# Fitting a helical minibinder to a Campylobacter DUF2018 protein

Let's begin with a tryptophan, the only one in our target, a DUF2018 domain-containing protein from Campylobacter. It sits on a helix near the end of the chain, in a site that mixes hydrophobic side chains with acidic ones.

Here is the target: MDLQIQKCIDLLNRYKDELTYEQYKQNLSIIGNSAIEGMYLDEEDIFDLIRIDRGEDSEDIMNEKLRAWGVK

And here is our starting minibinder, 83 residues long: SREELLEEIRRLVEEFREKRRIARRIAEEELEEVEEEYRERGSEEEAEEGKERVRLAYTYVALALLLSYLYRIRRVVKRIAAQ

Structure prediction before any mutation:
């Protein structure tokens, strides 16, 4: 198993009690499917998953990333 | 050129926003359909279960859209930094 994938799963597991079973399954699926497609998520991506699970707007997250990259 | 890469980022952001808008509208319409279907039957539990399934499906779509577009945009940002 790739160490980065395991780090993502370990980080997600730290927040398992804050998620419903279905939210947790979806996040695991996204981690795994992303890796199959060659997209290896990092710790920031895991926090973004949890933020959306908590009900944050994905557009707000996108705007934050754009500001951090100096694009806007 | 830097300008071409910046324009590519703007295009990707607009695609993300449009797809997000469409997905949200579809989810909202599905929630209304669930509510309408079960209102006449008086089954509050079935209505809530149906709405929860719609919300879960929308959450998955929102996650997938965000990560997919972040990945693509990040690659363009890296190309700008390399110039």

Every statement about binding comes from a prediction, and the structures too are computed rather than measured. Two binder helices meet the target, and each mutant is built on the running best and compared with it.

## 1. Y71I+I73Q

We start on binder helix 2, where Y71 rests against target M39 and I73 against target M62 and that tryptophan, W69. The predicted verdict on Y71I+I73Q is greatly reduced binding, so we keep the starting design.

No reliable bound arrangement emerges. Losing an aromatic ring could hurt, as could putting an amide on a hydrophobic patch, but we cannot separate the two.

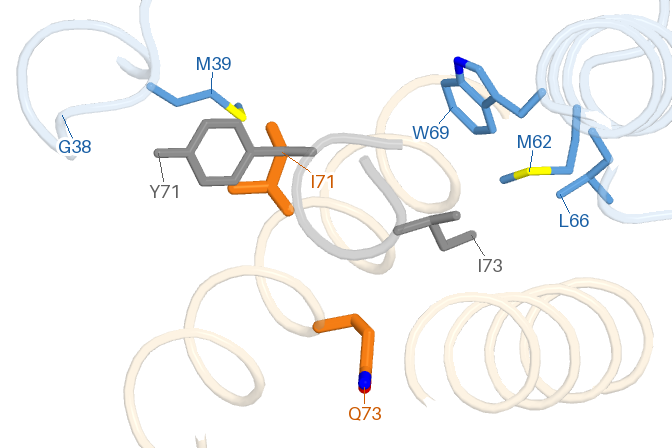
Y71I+I73Q is laid onto the earlier pose near target G38, M39, M62, L66 and W69, with old side chains gray, new ones orange and target residues blue. These views use one predicted model apiece and draw its polar contacts as dashes; a bond that most other predictions lack is treated as absent in the text.

## 2. R17H+R74V

Now take two binder arginines. R17, on helix 1, forms a salt bridge with target E59 and a hydrogen bond to target N63. R74, on helix 2, pairs with target D45 and lies against W69. The R17H+R74V variant shows far poorer predicted binding and is set aside.

The binder cannot be placed with confidence. Neither replacement has arginine's reach or dependable charge, which may matter at either position or both.

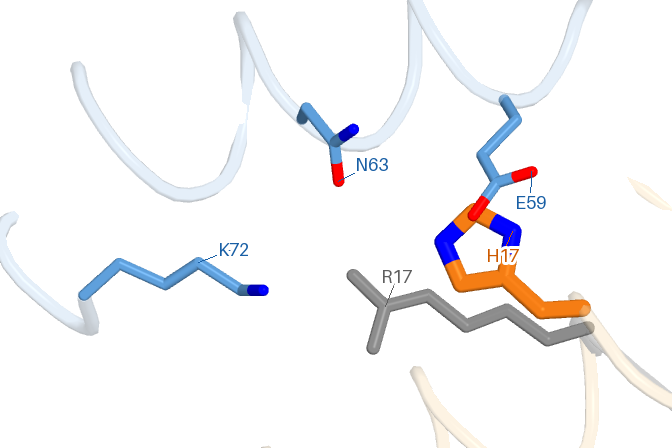
R17H is overlaid on the earlier pose, with target E59, N63 and K72.

## 3. L67H

Binder L67, on helix 2, nestles among target L41, D45 and L49. The L67H variant is predicted to engage the target less strongly than the running best does, so leucine stays.

The histidine keeps target L41 and hydrogen-bonds to target S34, while binder Y71 gains a hydrogen bond to the backbone of target G38. But the contacts with D45 and L49 go, and the new polar bonds apparently do not repay that packing.

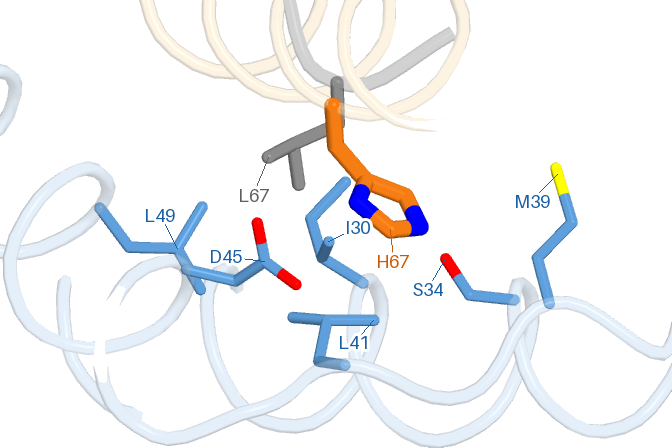
L67H is shown among target I30, S34, M39, L41, D45 and L49.

## 4. L56E+A62W

On helix 2, binder L56 leans on target E22 and Q26, with a backbone hydrogen bond to Q26, while binder A62 just grazes target I52 and S58. The L56E+A62W variant's computed affinity decreases sharply, and we keep neither mutation.

The backbone bond survives, but the glutamate sits close to the like charge of target E22, and the new tryptophan finds no steady partner. Binder F16 and R20 also lose target E59, salt bridge included. Repulsion, added bulk or both could be responsible.

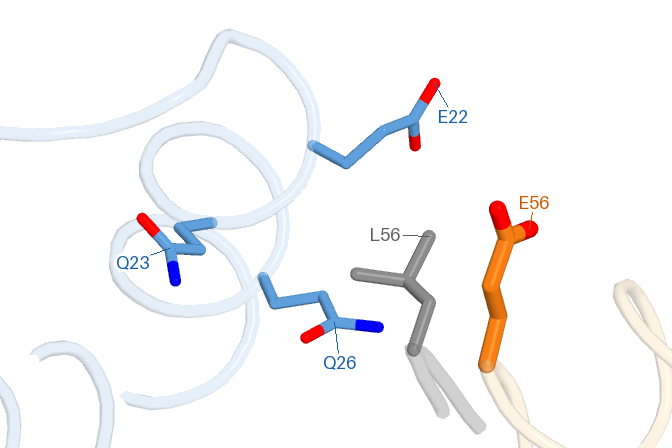
L56E appears beside target E22, Q23 and Q26.

## 5. V13M

Over on helix 1, binder V13 touches the target's L66. Predicted binding with V13M worsens greatly, so valine remains.

Methionine reaches both M62 and L66 of the target, which sounds like a gain. Elsewhere, though, binder R17 loses its bond to target N63, and binder L56 and L70 lose their packing against target Q26 and W69, respectively. The longer side chain may nudge the whole binder out of its seat.

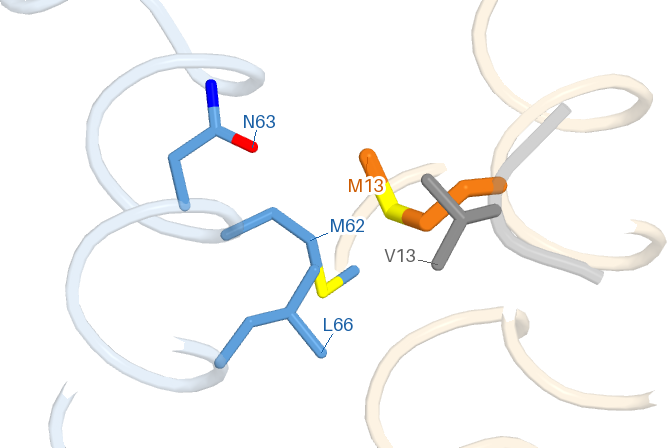
V13M is drawn with target M62, N63 and L66.

## 6. L66I

The binder has its own L66, on helix 2, surrounded by target I52, S58, I61 and M62. What does L66I do to binding? In the prediction, it holds, and the running best stays as it is.

Isoleucine keeps those partners except I61, and binder F16 slips off target E59. A hydrophobic side chain of the same size seems sufficient here, even with different branching.

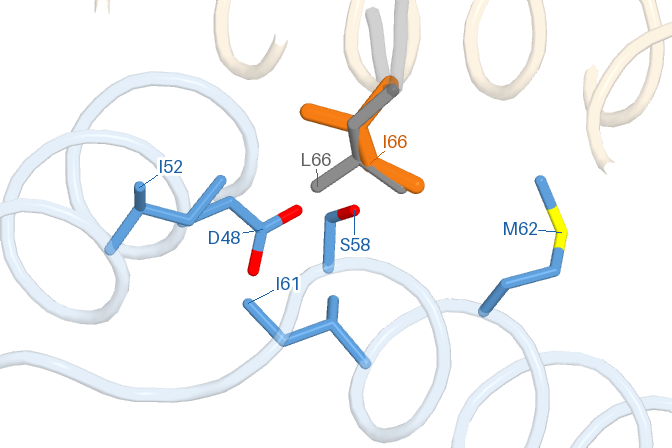
L66I sits among target D48, I52, S58, I61 and M62.

## 7. A64Q

Binder A64, also on helix 2, makes no consistent contact with the target. The computed verdict on A64Q is improved binding, and this mutant becomes the running best.

The glutamine only brushes target I30. Its extra length may cover a little more of the target's surface, but so light a touch does not really explain the gain.

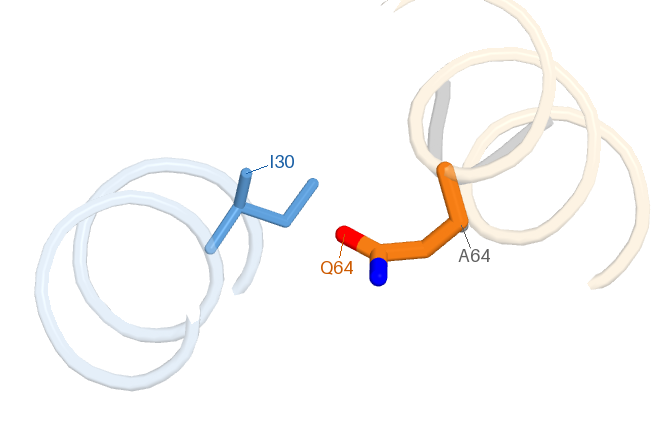
A64Q is shown with target I30.

## 8. T59D+L66D

Next, two aspartates enter helix 2. Binder T59 lightly touches target I52 and D53, and binder L66 occupies the patch formed by target I52, S58, I61 and M62. The T59D+L66D variant shows much poorer modelled binding and is dropped.

Binder D59 only skims target Q26. Binder D66 keeps target I52 and hydrogen-bonds to S58, but gives up I61 and M62. Helix 2 gains contacts elsewhere, while V13, F16 and R17 on helix 1 each lose some. Burying a charge is probably costly, although either aspartate could be unwelcome on this acidic target.

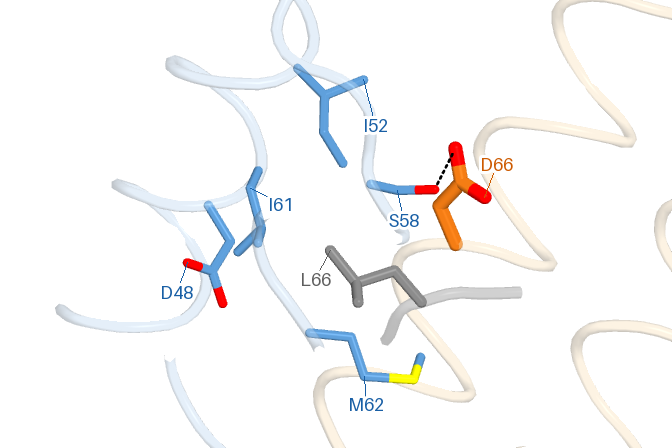
L66D appears with target D48, I52, S58, I61 and M62.

## 9. Y60L

Binder Y60, on helix 2, lies across target Q26 and I30. The Y60L variant is expected to engage the target about as strongly as the running best does, and it is not carried forward.

Leucine meets the same partners, which suggests that neither the aromatic ring nor its hydroxyl is needed here.

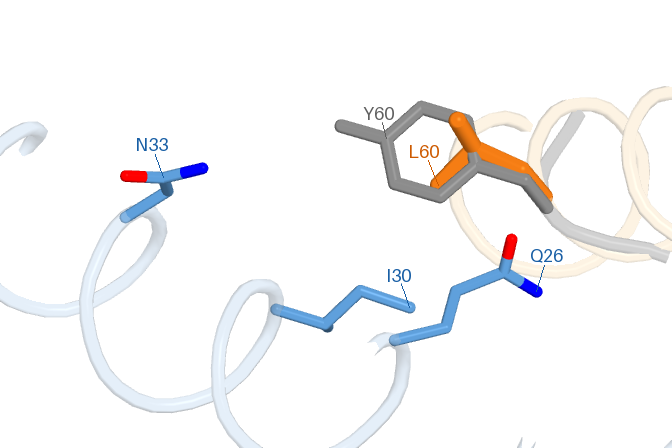
Y60L is drawn beside target Q26, I30 and N33.

## 10. L6M

Near the start of helix 1, binder L6 makes only glancing contact with target V71. The L6M variant's predicted affinity is maintained, and we stay with leucine.

Methionine does settle against V71. That residue lies in a loop at the target's very end, where extra packing may be worth little.

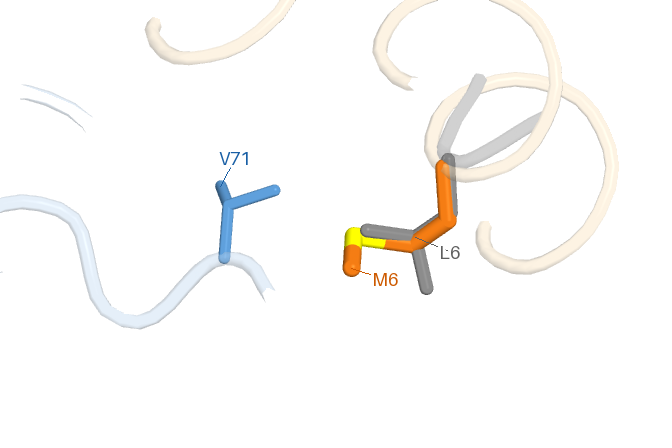
L6M is shown next to target V71.

## 11. R17N+Y71K

We return to binder R17, with its salt bridge to target E59 and hydrogen bond to N63, and to binder Y71, resting on target M39. Modelled binding with R17N+Y71K holds, leaving the running best unchanged.

Asparagine lies against E59, and lysine keeps the M39 contact, presumably through its hydrocarbon stem. Binder L6 gains target V71, while binder F16 and L66 lose target E59 and S58, respectively. Unless the mutations offset each other, this salt bridge and this ring both look dispensable.

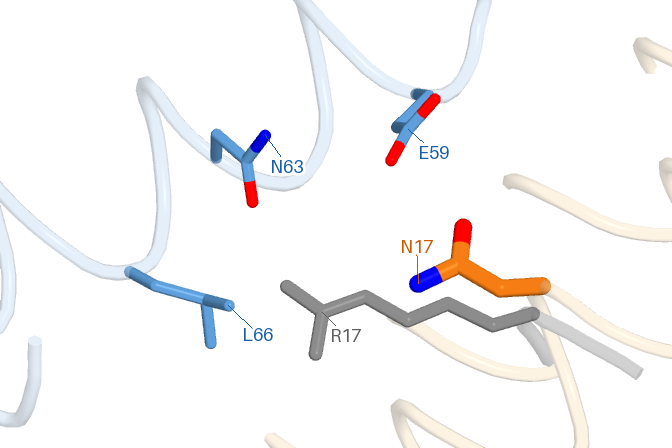
R17N appears with target E59, N63 and L66.

## 12. R74L

Here binder R74 changes alone. Remember that it pairs with target D45 while lying against W69. As for the consequences of R74L, predicted binding worsens greatly, and arginine stays.

There is no trustworthy complex to inspect. Leucine is hydrophobic but shorter and uncharged, so the missing salt bridge is a reasonable suspect. Losing R74 might also account for mutant 2.

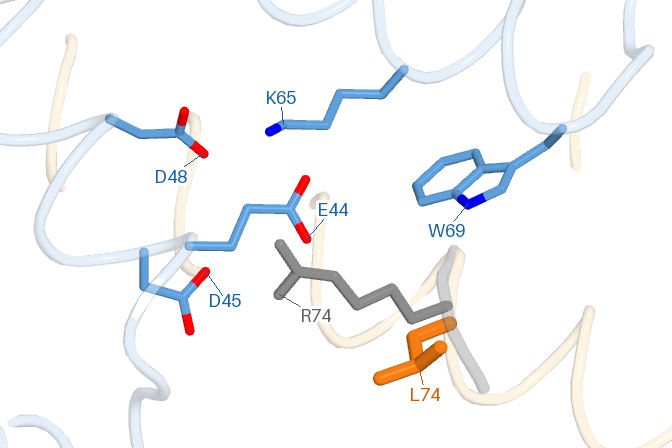
R74L is superimposed on the earlier pose, with target E44, D45, D48, K65 and W69.

## 13. R74Y

Now R74Y puts an aromatic ring where that binder arginine meets target D45 and W69. The modelled verdict on R74Y is sharply reduced binding, so again we keep arginine.

Tyrosine still lies against W69, but the salt bridge is gone, and binder R17 loses its bond to target N63. Touching the tryptophan is apparently not enough. Valine, leucine and tyrosine all lack a positive charge for D45, which is the simplest reading of their results.

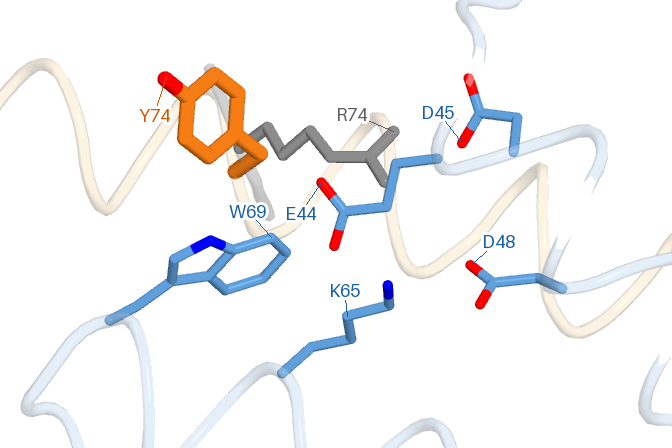
R74Y is shown among target E44, D45, D48, K65 and W69.

## 14. Y60G+L63K

On helix 2, binder Y60 covers target Q26 and I30, and one turn along, binder L63 sits against target I30, L49 and I52. The Y60G+L63K variant shows better predicted binding. It becomes the running best, with A64Q still in place.

Lysine keeps all of leucine's partners and adds hydrogen bonds to target Q26 and N27 and a salt bridge with target D53. Glycine hardly reaches Q26 and I30, and binder L66 loses target I52. Plausibly, lysine's stem does the hydrophobic work while its charged tip serves the polar residues nearby. Removing the tyrosine may make room for that, so we can credit only the pair.

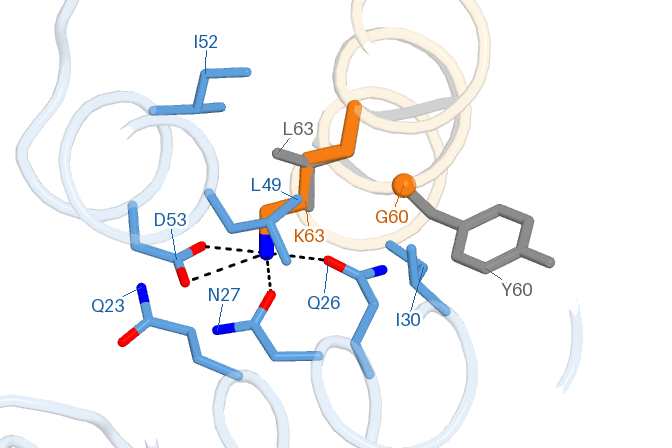
Y60G+L63K is drawn with target Q23, Q26, N27, I30, L49, I52 and D53.

## 15. R17L

This time binder R17, the helix 1 partner of target E59 and N63, changes by itself. The R17L variant is computed to engage the target about as strongly as the running best does, and it is not adopted.

Leucine rests on E59 with neither polar bond, and binder F16 loses its touch on E59. Compare that with binder R74: two salt bridges can look alike and apparently differ greatly in value, perhaps because binder R20 also pairs with target E59.

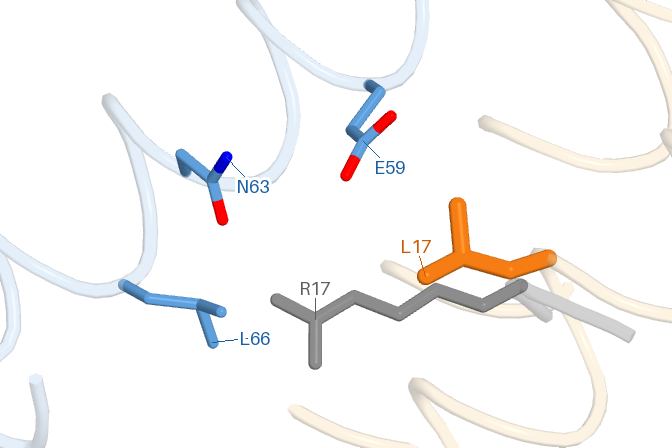
R17L sits beside target E59, N63 and L66.

## 16. L67V

Back on helix 2, binder L67 contacts target L41, D45 and L49. The L67V variant's expected affinity is maintained, so the running best stands.

Valine keeps L41 and L49 but not D45. Binder G60 gains a backbone hydrogen bond to target Q26, binder S68 meets target M39, and binder Q64 leaves target I30. Set beside histidine, this suggests that hydrophobic contact with L41 and L49 matters more than exact size.

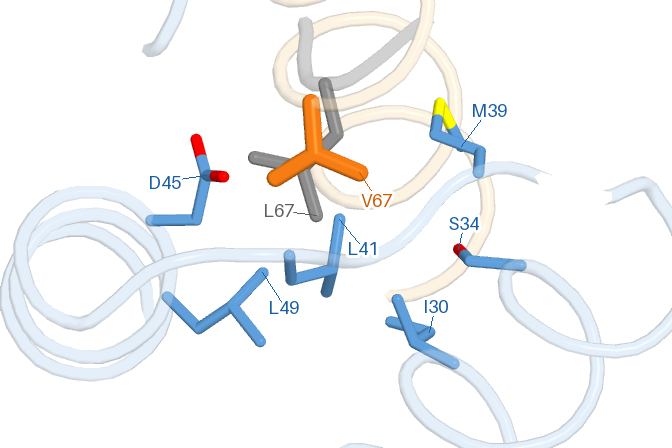
L67V appears among target I30, S34, M39, L41, D45 and L49.

## 17. T59S+R79E

Both positions lie on helix 2, where binder T59 grazes target Q26, I52 and D53 and binder R79 has no lasting target contact. Computed binding with T59S+R79E holds, and neither mutation is kept.

Serine makes the same faint contacts, and glutamate finds no steady partner, so these changes probably leave the interface much as it is.

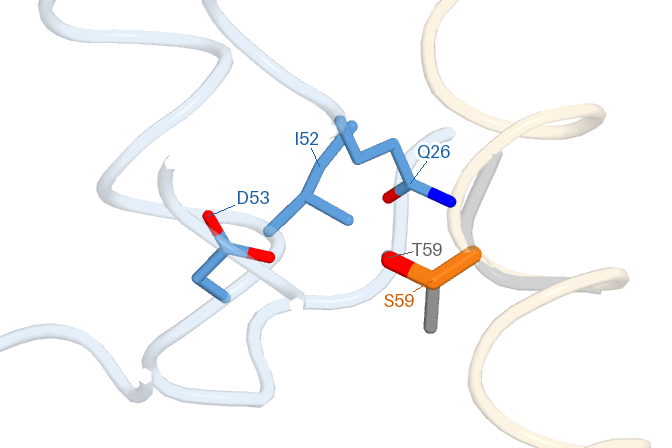
T59S is shown with target Q26, I52 and D53.

## What this target wants

The overall best is Y60G+L63K+A64Q, with a confidently modelled interface and far better predicted binding than the start.

Here is its sequence: SREELLEEIRRLVEEFREKRRIARRIAEEELEEVEEEYRERGSEEEAEEGKERVRLAYTGVAKQLLLSYLYRIRRVVKRIAAQ

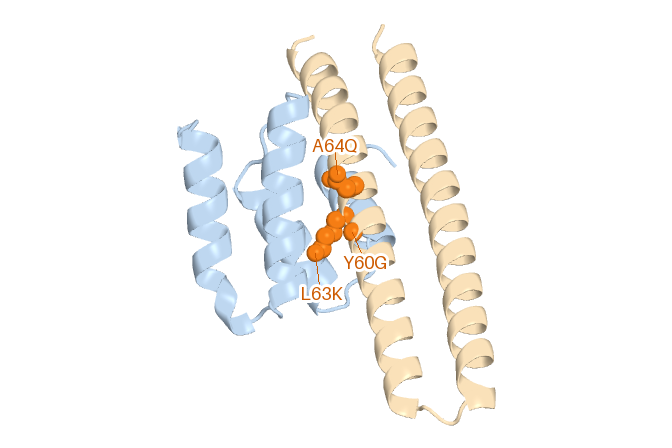
The whole final complex has the target in pale blue, the binder in pale orange and the side chains that differ from the start as orange spheres.

So what do the predictions favor? First, they favor a hydrophobic face on binder helix 2. L70, I73 and V77 gather around target W69, and positions 66 and 67 suit aliphatic side chains, with isoleucine tolerated at 66 and valine at 67. Helix 1 adds packing through I9, V13 and F16, while its R20 pairs with target D57 and E59, though of these only V13 is tested.

Second, they favor long, positive side chains that both pack and pair: binder R74 against target W69 and D45, and binder K63 reaching target D53, in the company of binder G60. Glutamine is favored over alanine at binder position 64, for unclear reasons, and positions 6, 17 and 60 allow some freedom.

Finally, the predictions argue against replacing binder R74 with an uncharged residue, enlarging V13 to methionine or putting histidine at 67. They also caution against acidic side chains near target E22 or in the patch around target I61 and M62, although that evidence comes only from paired mutations.